The target is a bacterial calcium-binding protein, possibly a single domain of it. The site is a mostly helical surface with neighbouring strands, and the binder is a nanobody of 119 residues.

Target sequence: MPQLVHTPNSQLAGLFTMMEDNLRLPFETEIFGLKVTVERIDLTEGDEIVAVCKRSGKRQKVPILDLSLPSPPPEGAEWIAAYRYWRRGLQ

Starting nanobody: EVQLVESGGGLVQPGGSLTLSCAASGSISNLYRMAWYRQAPGKKRELVAGIFNSGKTFYMDSVKGRFTISRDNAKNSVYLQMNSLRAEDTAVYYCAAKRRTYDGIETYWGQGTLVTVSS

Folding the sequences together gives this model.
Amino acid sequence: MPQLVHTPNSQLAGLFTMMEDNLRLPFETEIFGLKVTVERIDLTEGDEIVAVCKRSGKRQKVPILDLSLPSPPPEGAEWIAAYRYWRRGLQ
Amino acid sequence: EVQLVESGGGLVQPGGSLTLSCAASGSISNLYRMAWYRQAPGKKRELVAGIFNSGKTFYMDSVKGRFTISRDNAKNSVYLQMNSLRAEDTAVYYCAAKRRTYDGIETYWGQGTLVTVSS
């Protein structure tokens, strides 16, 4: 579980940092049936964690919660689940 | 290339306070986050607190309410004010900084400063 108990901005920054520190990158997955490589993650100005995905030499930013994880998931994927849970709590 | 130099560690009694400093030099304009990590004997290095270039801060639950991170941009320095210290805070404290490059992310580490909390 994330160990953040402050404002939403502080919690997001901490979640991103834990994810960045612990998620094994790069990893492969699929988006709409197409293979992509997730090379890194970023935190956008809109306060969203995105994956930087590469396919055929081109990069695209995709919300990390929209990714299907591979089987088995990459090391550190529990932080993606923590982020999903946190996002649901902000509805 | 970025150099990080920590200072301020020492021996302190439980309940005491210390301020750690981390001075950054070199190619520092593209640093997007600075953070403190600590490593106690026999344990993995763990995140403590951090500050992004935007000014956003975060703290792990184990130090929340006791530690405060701050930044002085004129001195290119980050500080960790540690209050109400406990024996479990004993560790070598490391400053780390991340820089985004076109090929990825570079992480820089200082040499560490020892904090011992002991009665």

Numbering runs sequentially along each chain and follows no antibody scheme. All structures and binding effects here come from computation, not experiment.

At the start, binder Leu47, Phe52 and Phe58 cover the target helix from Ala13 to Met18. Binder Tyr32, Arg33, Tyr37 and Lys98 gather around the target's acidic Glu20 and Asp21. Each mutant is made from, and compared with, the best design so far, called the template.

R100F, in CDR3, lowers predicted affinity. Binder Arg100 forms a salt bridge with target Asp42, despite lying near the like charge of target Arg40. Phenylalanine removes both attraction and repulsion, and the attraction may matter more, though the mutant cannot be placed reliably.

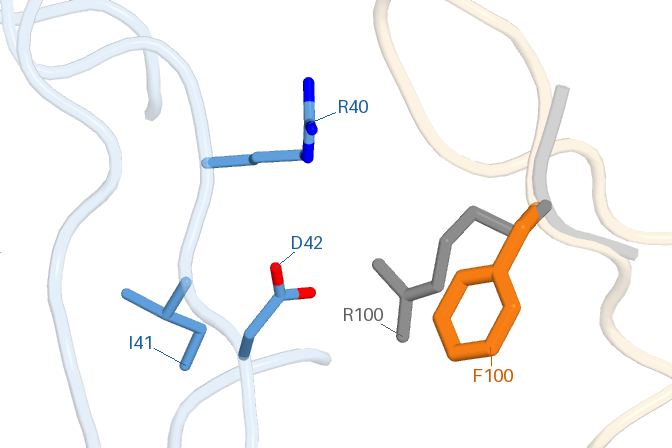
R100F laid onto the template pose near target Arg40 and Asp42, with the old side chain gray, the new one orange and target residues blue. Only one of the repeated predictions is pictured each time, with dashes for its possible hydrogen bonds; the discussion ignores those that don't recur across predictions.

With F58Q+R100H, the modelled interaction gets weaker. Phe58 in CDR2 rests against target Ala13, Gly14 and Thr17, where small residues leave room for a flat ring. Glutamine is more polar, and a mostly neutral histidine is unlikely to keep the Asp42 bridge. The pose is uncertain, and either replacement could be responsible.

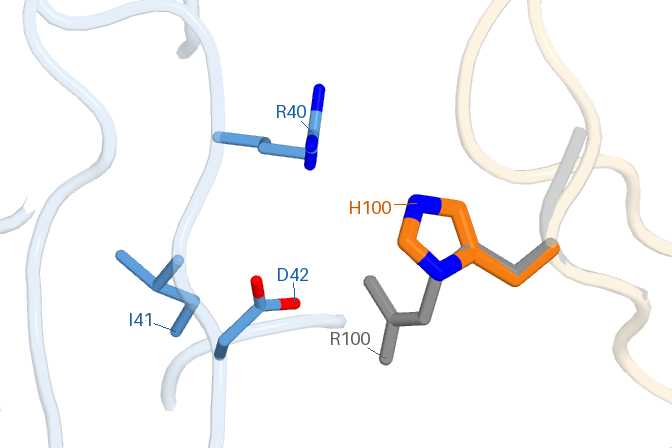
R100H on the template pose, beside target Arg40, Ile41 and Asp42.

F52N+F58H is expected to be a weaker binder. The two CDR2 phenylalanines together cover target Ala13, Gly14, Phe16 and Thr17. Polar side chains probably suit this patch poorly, but no dependable pose emerges to confirm it.

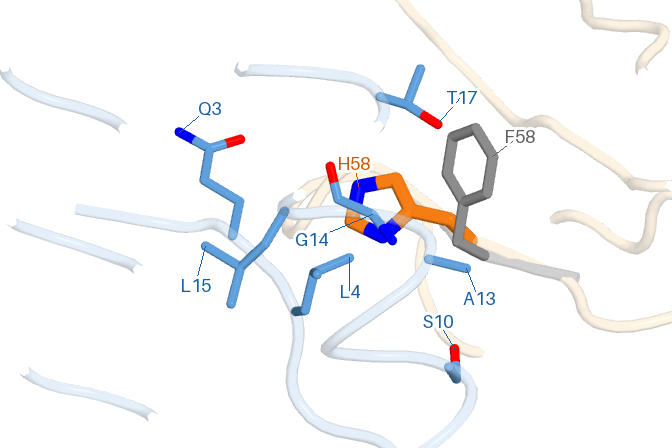
F58H on the template pose, facing target Ala13, Gly14 and Thr17.

Predicted affinity decreases for R33K+F58E+I105T. Arg33 in CDR1 pairs with target Glu20 and Asp21, while Ile105 in CDR3 only grazes Glu20. Lysine keeps the charge but lacks arginine's broad hydrogen-bonding group, and glutamate brings a charge to where the ring lay. With the new contacts unresolved, these remain possible causes.

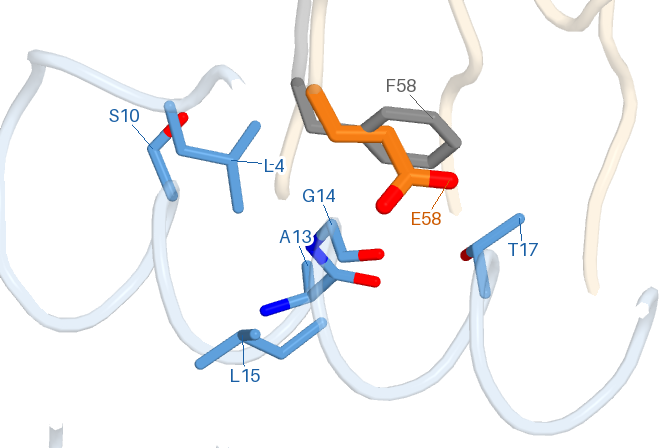
F58E on the template pose, near target Ser10, Ala13, Gly14 and Thr17.

Under Y32W+F52I+T57S, the modelled interface deteriorates. Binder Tyr32 hydrogen-bonds to target Glu20, binder Phe52 lies against Ala13 and Phe16, and binder Thr57 just reaches Ser10. Losing the tyrosine hydroxyl or reshaping position 52 could hurt, but the mutant's placement is too doubtful to tell.

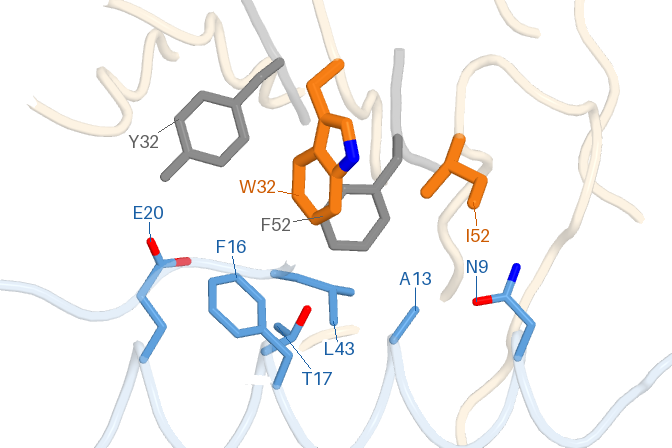
F52I and Y32W with target Ala13, Phe16, Thr17 and Glu20.

Y32H+K56E+Y59F has lower predicted affinity. Lys56 in CDR2 touches target Asn9 and pairs with target Asp47, which a glutamate might repel. Histidine at 32 may fall short of Glu20, while binder Tyr59 has no lasting contact to lose. This mutant also lacks a trustworthy pose.

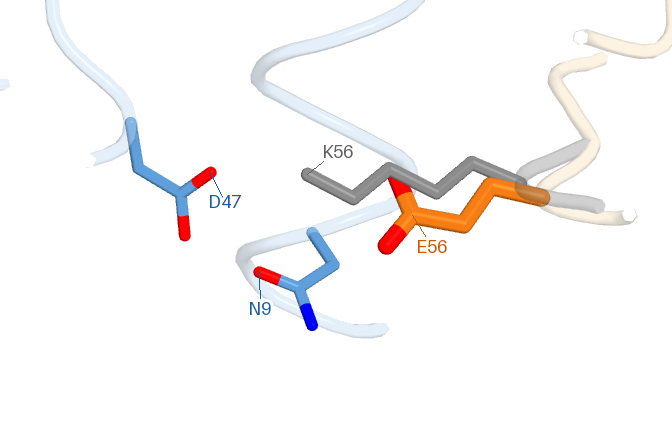
K56E on the template pose, with target Asn9 and Asp47.

F58T+R100F weakens the modelled interaction. It gives up both the ring over the target helix and the charge facing Asp42, a plausible cost, although the new contacts cannot be assigned. The starting design is still the template.

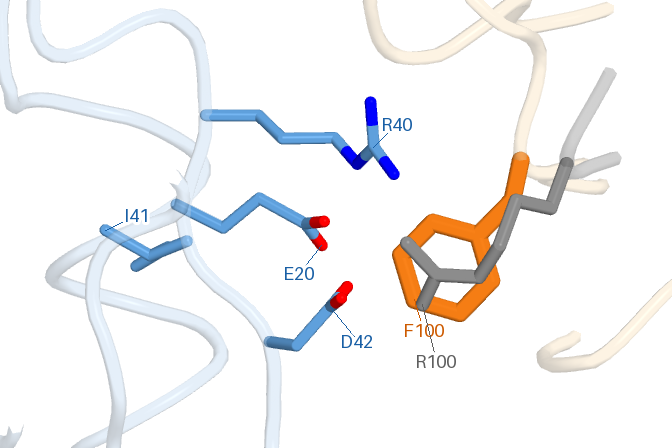
R100F on the template pose, near target Glu20, Arg40 and Asp42.

With K56V+G104S, predicted affinity increases greatly. Binder Val56 keeps the contact with target Asn9 and drops the Asp47 salt bridge, and residue 104 in CDR3 makes no steady contact before or after. Elsewhere, binder Arg33 gains a hydrogen bond to target Thr17, and binder Asp103 a salt bridge to target Arg59. A compact nonpolar residue may fit better at 56, or serine may restrain CDR3; the two are not separated. This mutant becomes the template.

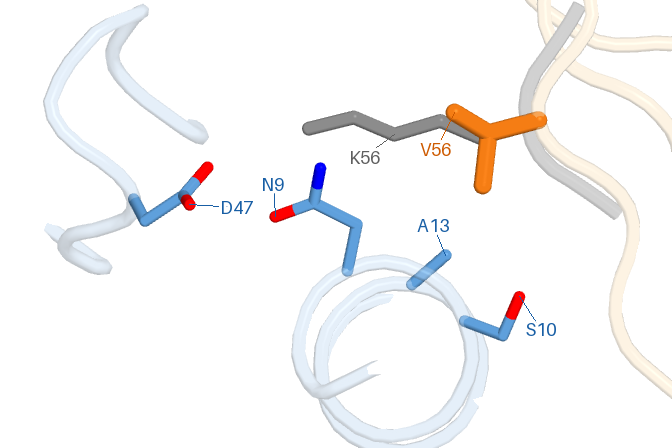
K56V among target Asn9, Ser10, Ala13 and Asp47.

Y102G leaves predicted affinity about the same. Binder Tyr102 only brushes target Arg40. Glycine loses that touch, and binder Ile105 also comes away from Arg40, suggesting that packing there contributes little. The template is kept.

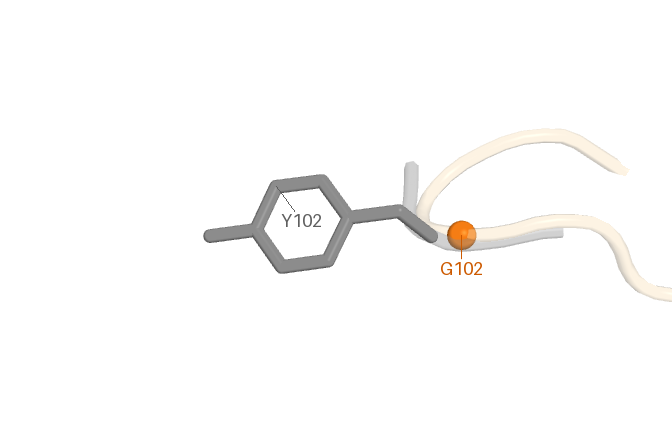
Y102G, with no target residue close enough to draw.

The modelled interface is essentially unchanged by D103E. Both acids form a salt bridge with target Arg59, so the loop seems to accommodate the extra methylene without benefit. Asp103 stays.

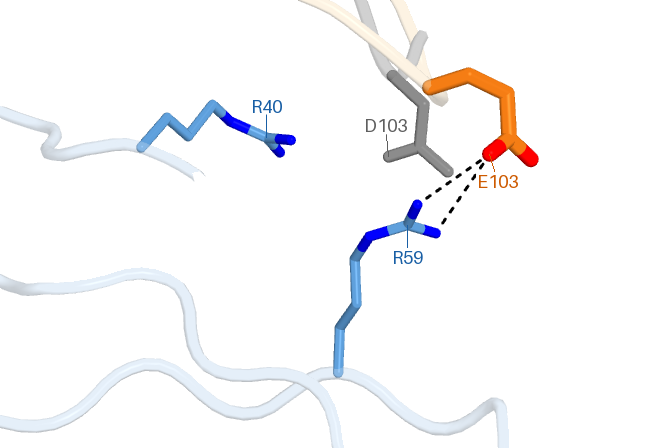
D103E with target Arg40 and Arg59.

F52M+N53S+I105V is expected to be a much stronger binder. Binder Met52 covers target Ala13 and Phe16 as phenylalanine did, and residue 53 has no steady contact in either form. Binder Val105 merely skims Glu20 and Arg40, where isoleucine leaned on Arg40. Binder Tyr32 now also meets Phe16, perhaps because flexible methionine lets the loops settle differently, though no single replacement can take the credit. All three enter the template.

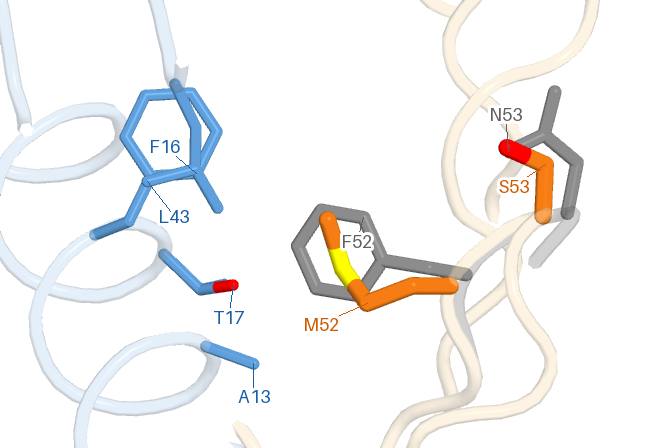
F52M and N53S near target Ala13, Phe16, Thr17 and Leu43.

For R33F+K98R, predicted affinity is far lower. In the template, Arg33 packs against and hydrogen-bonds to target Thr17 while pairing with Glu20, and Lys98 in CDR3 lies against Glu20. Phenylalanine can make neither polar interaction. That is a likely cause, but the pose is unreliable and K98R may contribute.

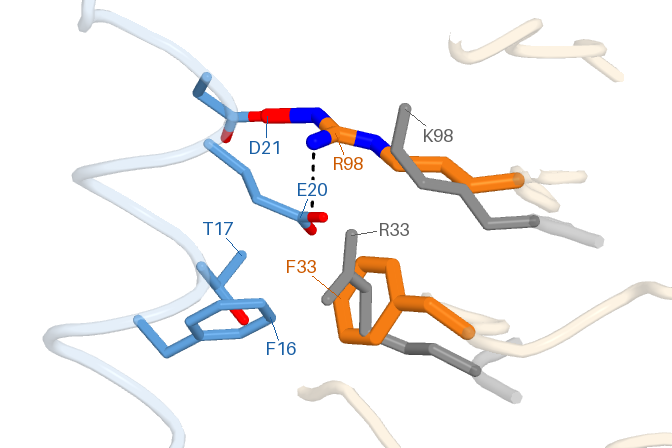
R33F and K98R with target Phe16, Thr17, Glu20 and Asp21.

Y32R makes the modelled interaction weaker. Binder Tyr32 offers a ring to target Phe16 and a hydrogen bond to Glu20. Arginine instead pairs with target Asp42, and binder Met52 loses its Phe16 contact too. The new salt bridge apparently does not repay what is lost along the helix.

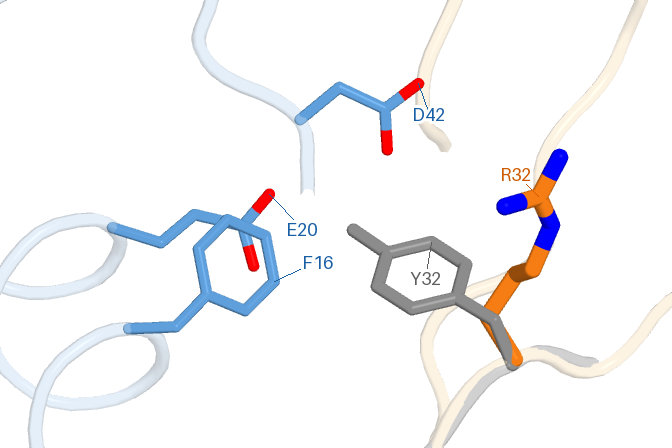
Y32R with target Phe16, Glu20 and Asp42.

With L31F, in CDR1, the modelled interface improves. Neither leucine nor phenylalanine touches the target steadily, although binder Arg100 gains packing against target Asp42. The contacts do not really explain the result, and an indirect effect on loop shape is possible. Phe31 joins the template.

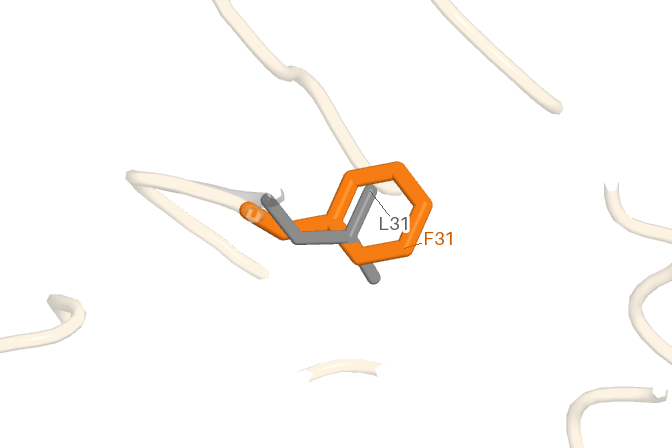
L31F, with no target residue near enough to show.

V56I+Y102S has much the same predicted affinity. Isoleucine meets target Asn9 and Ser10 just as valine does, and binder residue 102 remains without steady contact. The bridge from binder Asp103 to target Arg59, absent from the current template, returns with no evident benefit. Neither replacement is carried forward.

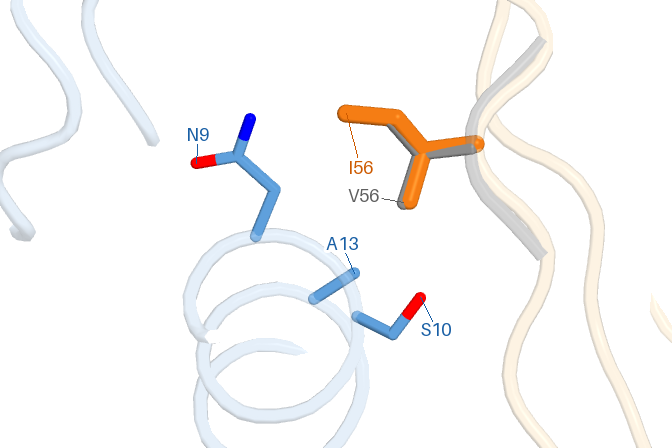
V56I beside target Asn9, Ser10 and Ala13.

With R33Y, the modelled interface deteriorates sharply. Tyrosine still rests on target Thr17 but loses arginine's hydrogen bond to it and the Glu20 salt bridge. Binder Tyr32 leaves Phe16, and binder Leu47 leaves Thr17. Binder Lys98 trades its packing on Glu20 for salt bridges to Glu20 and Asp21, which seemingly cannot compensate.

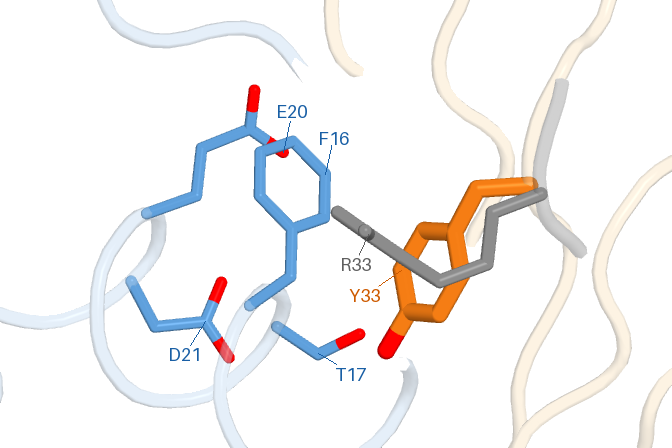
R33Y facing target Phe16, Thr17, Glu20 and Asp21.

R33L is expected to be a weaker binder. Leucine likewise keeps only the packing on target Thr17, Lys98 makes the same switch, and Tyr32 again leaves Phe16, while binder Tyr102 picks up target Arg59. Binder Leu47 holds its contact this time, so leucine may disturb its neighbours less than a ring does.

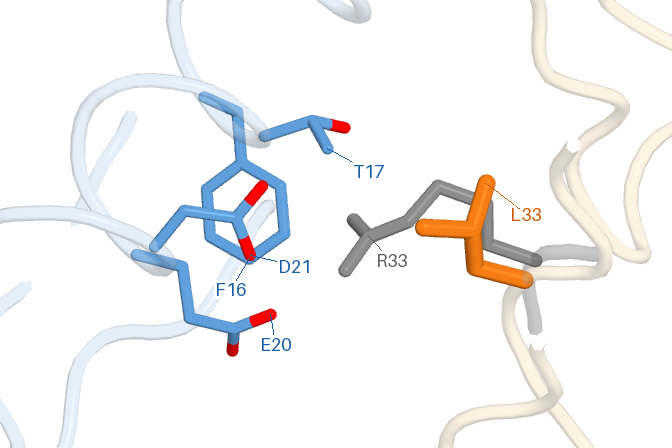
R33L facing target Phe16, Thr17, Glu20 and Asp21.

K98G+R100K decreases predicted affinity greatly. The nanobody takes a different pose: Gly98 lacks lysine's contact with target Glu20, and Lys100 hydrogen-bonds to the backbone of target Leu65 instead of pairing with Asp42. The original CDR3 pair probably helps orient the binder, though their separate shares are unknown.

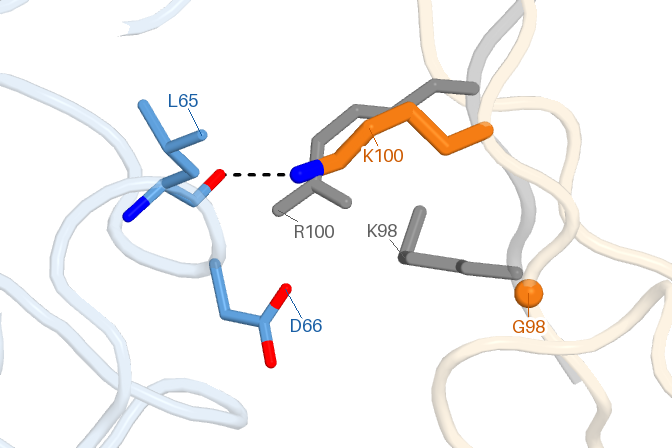
R100K and K98G near target Leu65 and Asp66, with the old binder laid onto the new pose.

The best design overall carries L31F+F52M+N53S+K56V+G104S+I105V. Its interface is modelled with confidence, and its predicted affinity is far higher than that of the start.

Final nanobody: EVQLVESGGGLVQPGGSLTLSCAASGSISNFYRMAWYRQAPGKKRELVAGIMSSGVTFYMDSVKGRFTISRDNAKNSVYLQMNSLRAEDTAVYYCAAKRRTYDSVETYWGQGTLVTVSS

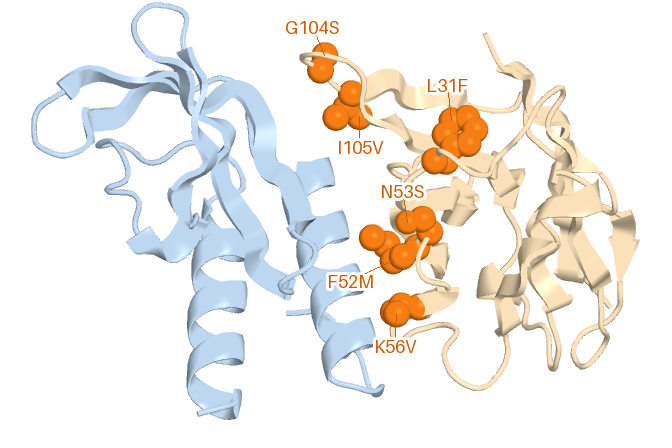
The whole final complex, with the target pale blue, the binder pale orange and side chains that differ from the start as orange spheres.

On this target, the predictions favor nonpolar cover for the helix together with well-placed partners for the acidic residues. The clearest preferences are arginine at binder position 33, serving target Thr17 and Glu20, and tyrosine at 32, spanning Phe16 and Glu20. Arginine at 100, facing Asp42, is also preferred. Phenylalanine at 58 over Ala13 and Gly14, and lysine at 98 against Glu20, look worth keeping, although they are only changed alongside other residues. Framework Tyr37, Leu47 and Lys64 also make contact but are untested.

The favored combinations put methionine at 52 and a branched aliphatic residue at 56, and phenylalanine at 31 appears to help indirectly. Positions 102 and 103 tolerate the replacements tried. The predictions argue against polar residues at 52 and 58, uncharged and especially aromatic residues at 33, and trading contacts on the helix for salt bridges elsewhere.